# Binder mutations against a bacterial peptidyl-prolyl cis-trans isomerase

Target, a bacterial peptidyl-prolyl cis-trans isomerase: MPIDVPVSENTRVFLNFSLALEDGSEVDSNFNGPAVDFVVGDGSLLPGFERRLFGMSAGEEASFEVPPEDAFGQPNVNNVQKIKRAEFEDEIELTEGMMFSFADAAGGELPGVVTAFNDTDVEVDFNHPLAGRTITFKVRIDTVEPAEYH

Starting minibinder: QPPEVSGDPRPVAILVDLGGKSPEEIDRMVDAMSAERRARILRVFSRRYAFGTIYDRRALDGDDPESIRRLKRMLRRLAAR

The predicted pose of the binder on its target:
Amino acid sequence: MPIDVPVSENTRVFLNFSLALEDGSEVDSNFNGPAVDFVVGDGSLLPGFERRLFGMSAGEEASFEVPPEDAFGQPNVNNVQKIKRAEFEDEIELTEGMMFSFADAAGGELPGVVTAFNDTDVEVDFNHPLAGRTITFKVRIDTVEPAEYH
Amino acid sequence: QPPEVSGDPRPVAILVDLGGKSPEEIDRMVDAMSAERRARILRVFSRRYAFGTIYDRRALDGDDPESIRRLKRMLRRLAAR
């Protein structure tokens, strides 16, 4: 007799999901593969997505419209920056949509997307690719079980 | 508010070139990548793109090609549009 509990604090959730944009285009899905799992509160989902799952039970499906403030936020114009072309190796043929890793001041790496360039400057967008978008979040709950931790 | 990139970020390496690629071509590219390269891409994106949103968290420490495949297809659809 498995315990059949709703999604809540201290549960492990197995689910399939998809993310789509306002125009219906799907940007990610694992419906064709095995369910993924997480423990509510472990940071796997942003809170705006996670809270929408509360109260769902195994076998349920739902679709949510998640506005930017609950999803990936609004784009910040300061995260679109111009970097001198000379900072890039001369041999590289830049194309729009090319993605580089960049060193930040803390010594870490962050990705950026080339959105425009000319002989002197390269425009790079460091925003989250889904910033500013309302997300259609579809889920199918496979299994929900009590999480084992204190 | 999304966090701001501060300082003068300097390019280090090409991570991916998604221009002109179909989803099937992206899948083949990911399948051909070394485990080391896949893991590097996932680590870079997990720090910046909050990769632990609803993706499989366990892929952050490994070479799970399905997680990197999904990430690249998402980025392609958004960047190539």

All structures and effects described here are computed predictions, plausible but untested by experiment.

## In and around the binder's helix 2 and strand 1

Is the R40A/R47I mutant predicted to strengthen or weaken binding? It is predicted to weaken it. In helix 2, binder R40 forms a salt bridge with target E109, which alanine cannot make, while binder R47 has no steady partner. The mutant cannot be placed reliably on the target, so the cause remains uncertain.

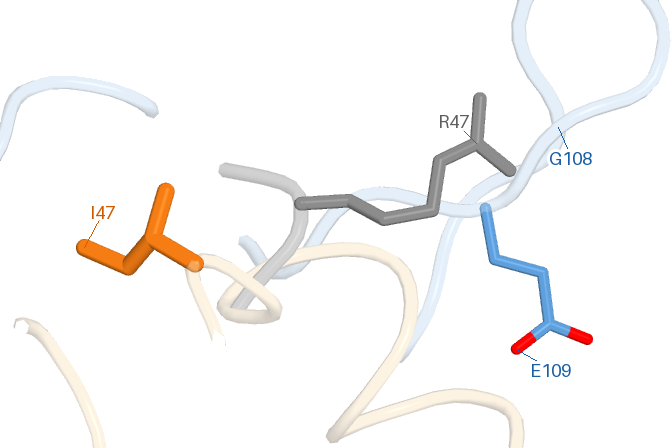
R47I near target G108 and E109, overlaid on the parent's pose, with the old side chain gray, the new one orange and target residues blue. Throughout, dashed lines are the polar contacts of just the one model drawn; the text follows the consensus of the predictions, so the two can differ.

True or false: V5I with F45Y would cost the binder some binding. True, predicted binding falls. Binder V5, in the N-terminal loop, rests against target L110 and F126, and binder F45, in helix 2, against target M99 and P111. Both mutations add bulk and may crowd these surfaces, but there is no dependable pose to confirm it.

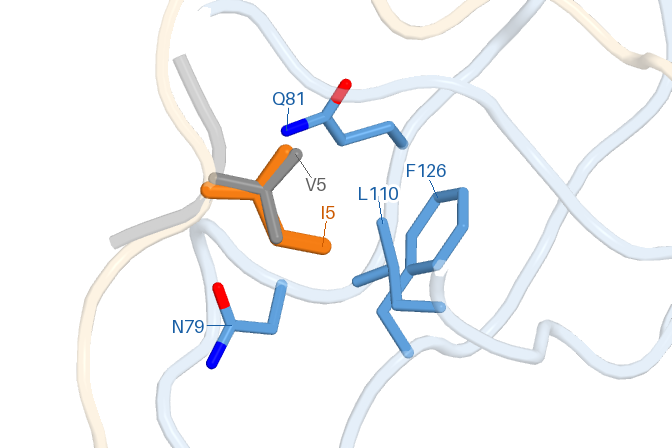
V5I beside target N79, Q81, L110 and F126.

Does the L15A/L78V mutant hold onto the target as well as before? Yes, and it is predicted to hold better, becoming the parent sequence. In strand 1, binder L15 touches target M99, F100, S101 and P111; alanine keeps only F100. In helix 3, L78V retains target P129 but gives up L21 and L130. Nearby, binder R81 gains a salt bridge with target D125, so a shift in seating may outweigh the lost packing.

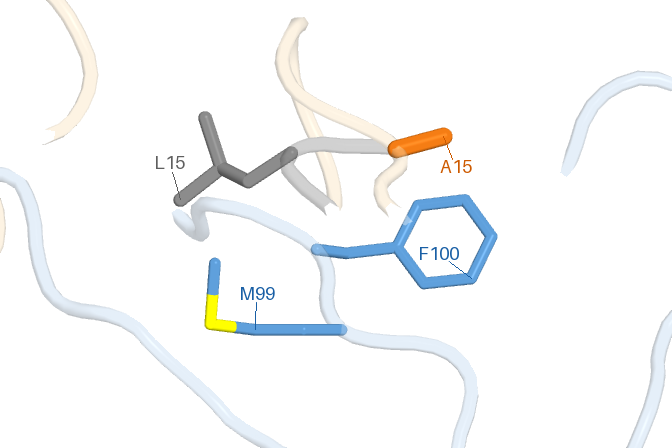
L15A near target M99 and F100, with the old binder overlaid on the new pose.

How do I14P and F45A affect binding? Very favourably: predicted binding improves greatly, and both carry forward. Binder position 14 trades a backbone hydrogen bond with target S101 for nonpolar contact with target I92 and F100. Binder A45 keeps target P111 but leaves M99, while binder G52 gains a backbone bond with target L46. A smaller residue at 45 may let the following loop settle, though neither mutation is tested alone.

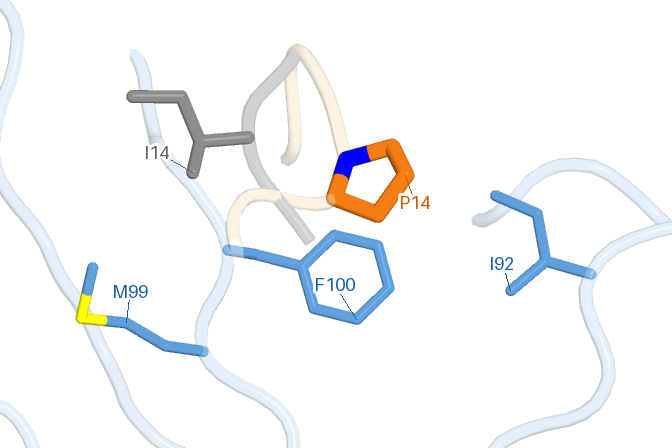
I14P near target I92, M99 and F100, with the old binder overlaid on the new pose.

Should E4Q with G19T strengthen or weaken binding? The prediction is a large weakening. Binder E4 hydrogen-bonds to target N78, and binder G19, just past strand 1, only grazes target E96 and G97. Glycine may allow a turn that threonine resists, but the mutant has no reliable bound structure to check.

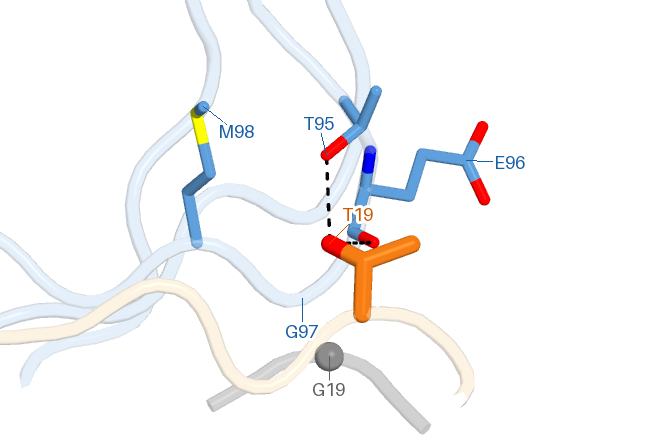
G19T beside target T95, E96, G97 and M98.

## The binder's loops and their neighbours

True or false: A50E with I54L would cost some binding. True, the model predicts a loss. Both sit in the loop after helix 2. Binder L54 keeps isoleucine's contacts with target V36 and F38 and adds packing with F17, S44 and L45. However, A50E loses a backbone hydrogen bond to target H128, and binder F51 leaves target V27 and L130. Disturbing the start of this loop may outweigh the added packing.

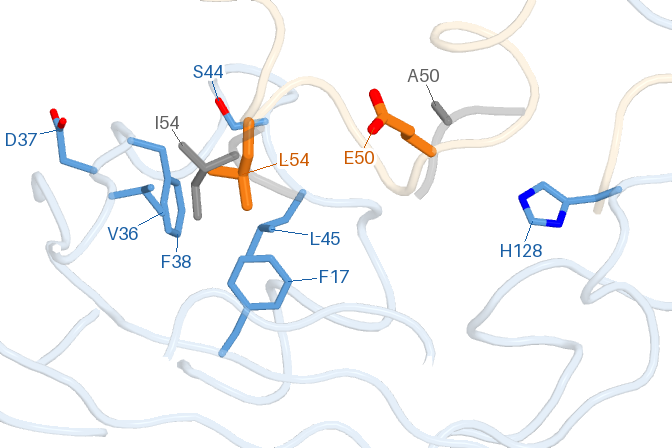
I54L and A50E with target F17, V36, D37, F38, S44, L45 and H128.

Does the F51Y/I54T mutant hold on as well as the parent sequence? No, its predicted hold is far weaker. Binder residue 51 moves from target V27, D28 and L130 to F72 and H128. Binder T54 only brushes target V36 and F38 and loses the backbone bond to S44. Both mutations add hydroxyl groups, which probably suit these largely nonpolar patches poorly.

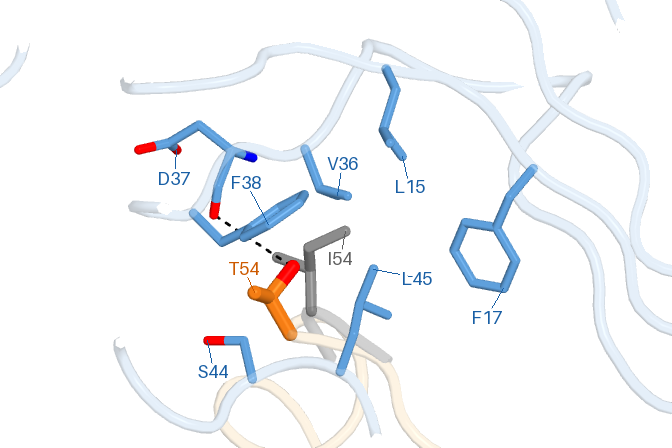
I54T with target L15, F17, V36, D37, F38, S44 and L45.

What is the effect of P9L with A15L? It is favourable: predicted binding improves, and this mutant becomes the parent sequence. Just before strand 1, binder L9 keeps target F102 and F126, leaves Q81 and reaches D104 and L110. The restored binder L15 extends its packing from target M99 to F100 and S101. Both leucines plausibly cover more hydrophobic surface, though their contributions cannot be separated.

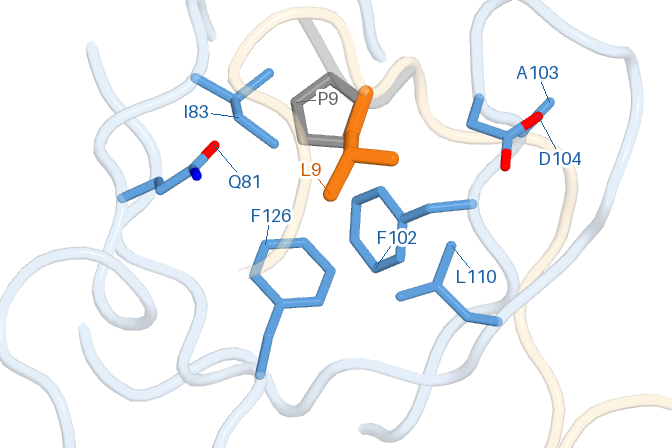
P9L among target Q81, I83, F102, A103, D104, L110 and F126.

Is I54Y with R77L predicted to strengthen or weaken binding? Neither; it stays about the same, and the parent sequence stands. Binder Y54 loses target F17, F38 and L45 but keeps V36 and the backbone bond to S44. In helix 3, binder L77 touches target V27, P129 and L130 just as arginine does, suggesting that this contact needs no charge.

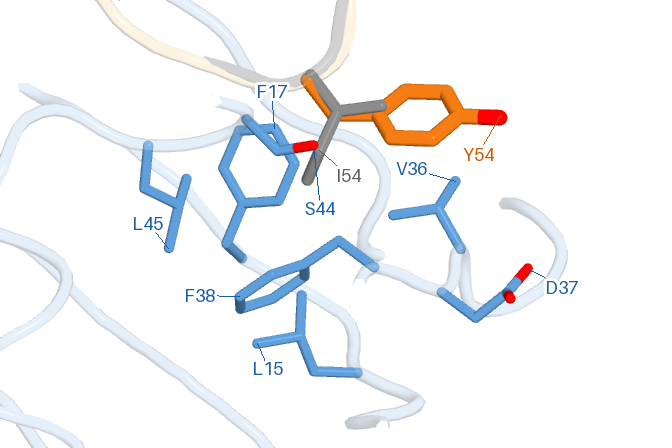
I54Y with target L15, F17, V36, D37, F38, S44 and L45.

True or false: P2L with R69S would cost some binding. False; predicted binding is retained, though neither mutation is kept. Binder P2 rests on target Q74, whereas leucine makes backbone bonds to Q74 and N76 and touches N127, H128 and A131. In helix 3, R69S removes a salt bridge with target D28. Gain and loss may cancel, or both may matter little.

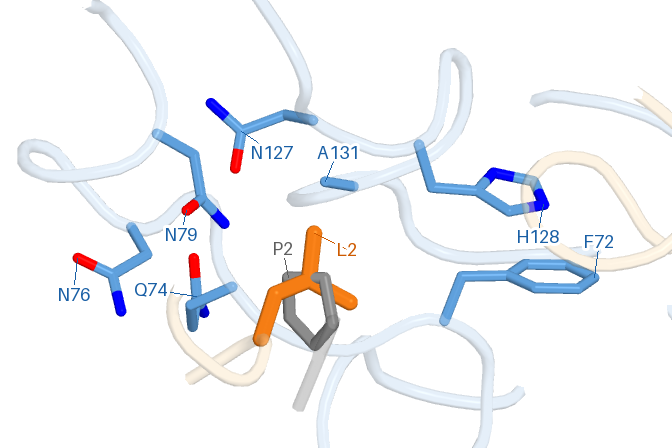
P2L near target F72, Q74, N76, N79, N127, H128 and A131.

Does the L15A/T53S mutant hold on as well as before? No, it is predicted to hold far less well. Binder A15 loses its backbone bond and packing with target M99, touching M98 and F100. Binder S53 lacks threonine's methyl group and loses target F17 and L19. Since L15A also appears in an earlier improved mutant, either T53S drives the loss or the needs of position 15 depend on its surroundings.

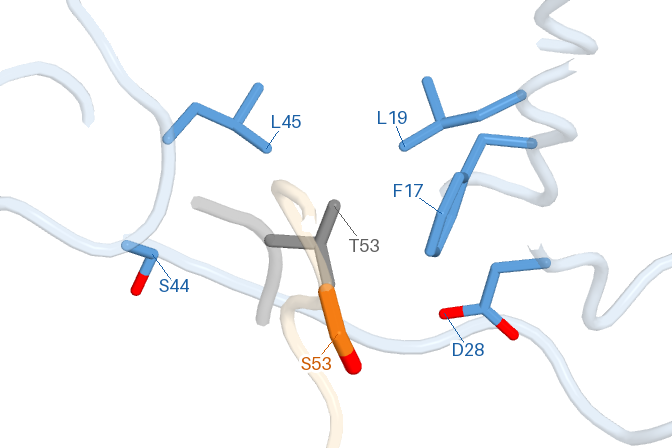
T53S near target F17, L19, D28, S44 and L45.

How do V16S and A50I affect binding? Very unfavourably: predicted binding suffers greatly. Binder S16 keeps the backbone bond to target M99 but loses valine's packing against it. A50I, like A50E, loses the bond to target H128, and binder F51 again leaves target V27 and L130. The repetition suggests that position 50 has little room, although the polar serine may also contribute.

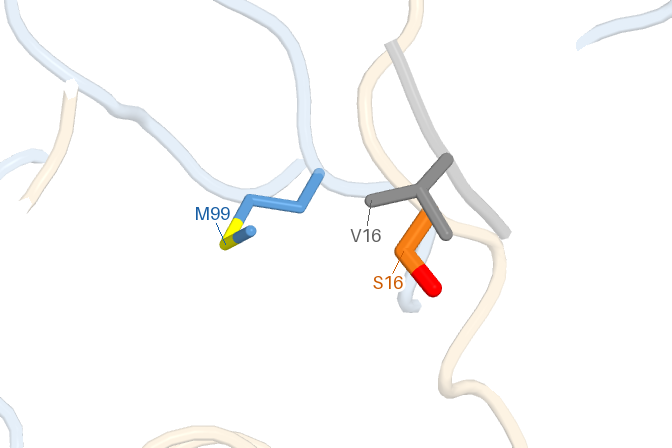
V16S beside target M99.

## Along the binder's N-terminal segment and strand 1

Should V5L with Y55L strengthen or weaken binding? Neither; predicted binding is similar, and the parent sequence remains. Binder L5 keeps packing with target N79 and F126 but loses L110 and the backbone bond to N79. Binder L55 meets target F17 and N30 as tyrosine does, so an aromatic ring seems dispensable there.

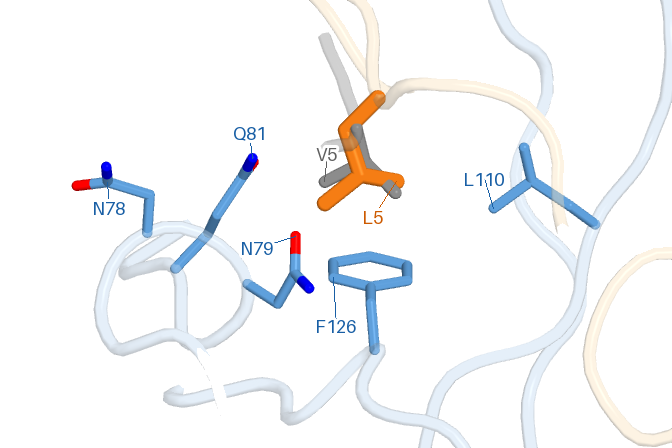
V5L near target N78, N79, Q81, L110 and F126.

True or false: A13R with P14L would cost some binding. False; modelled binding is about unchanged, and the pair is not adopted. Binder R13 keeps alanine's backbone bonds to target S101, which need no particular side chain. Binder L14 keeps proline's contact with target F100 and adds M98, without evident benefit.

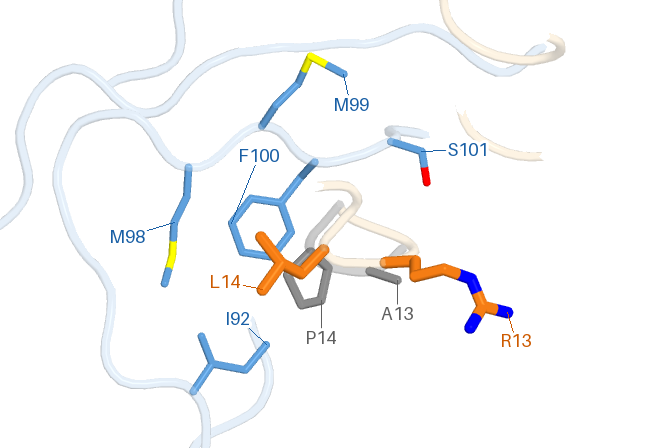
P14L and A13R with target I92, M98, M99, F100 and S101.

Does the E4M/R40M mutant hold on as well as before? Yes, about as well in the prediction, so the parent sequence stays. Binder M4 still touches target N78 but loses the hydrogen bond, and binder M40 gives up arginine's links to target S101 and E109. These polar contacts appear optional here, hinting that G19T and R47I matter in the earlier losses, although those arise in different parent sequences.

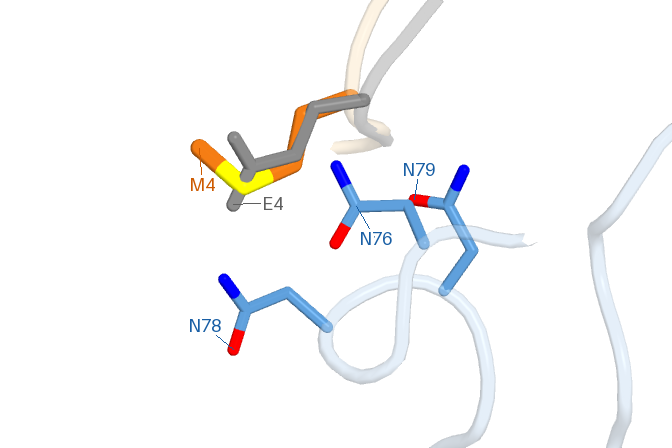
E4M near target N76, N78 and N79.

What do R10L and P11I do to binding? The effect is unfavourable: predicted binding declines. Binder position 10 keeps its backbone bond to target A103, and position 11 still touches target E87, F88 and F102, so local contacts do not explain the result. Farther away, binder P3, A45 and Y49 lose contacts with target N79, P111 and M99, respectively. Proline's rigidity may help align the binder.

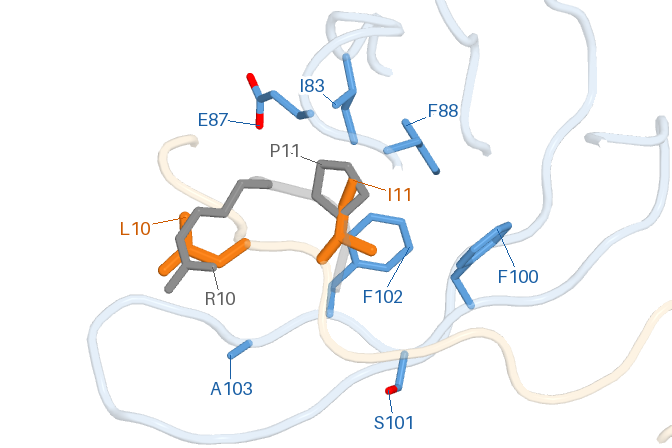
P11I and R10L with target I83, E87, F88, F100, S101, F102 and A103.

## The interface as a whole

The best design carries P9L, I14P, F45A and L78V, with L15 restored, and is predicted to bind far better than the start: QPPEVSGDLRPVAPLVDLGGKSPEEIDRMVDAMSAERRARILRVASRRYAFGTIYDRRALDGDDPESIRRLKRMLRRVAAR

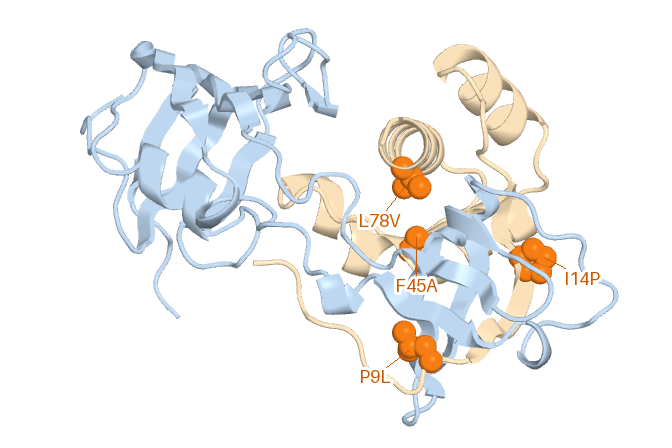
The final complex, with the target pale blue, the binder pale orange and side chains that differ from the start as orange spheres.

The predictions favour a binder strand that pairs its backbone with target M99, S101 and A103, supported by nonpolar side chains at binder positions 9, 14, 15 and 16 and by the R10/P11 pair. In the helices, they favour small nonpolar residues: binder A45 against target P111 and binder V78 against target P129.

In the loop after helix 2, the preferred binder residues are a small A50 beside target H128, a hydrophobic F51 against target V27 and L130, T53 against target F17 and L19, and a large, mostly nonpolar residue at 54 near target V36. Charge seems optional at binder positions 4, 40, 69 and 77.

Because the mutations come in pairs, each preference is an inference. On that basis, the predictions favour keeping binder G19 and avoiding bulk at 45 and 50, added polarity at 51, and a switch to smaller, more polar side chains at 16, 53 and 54.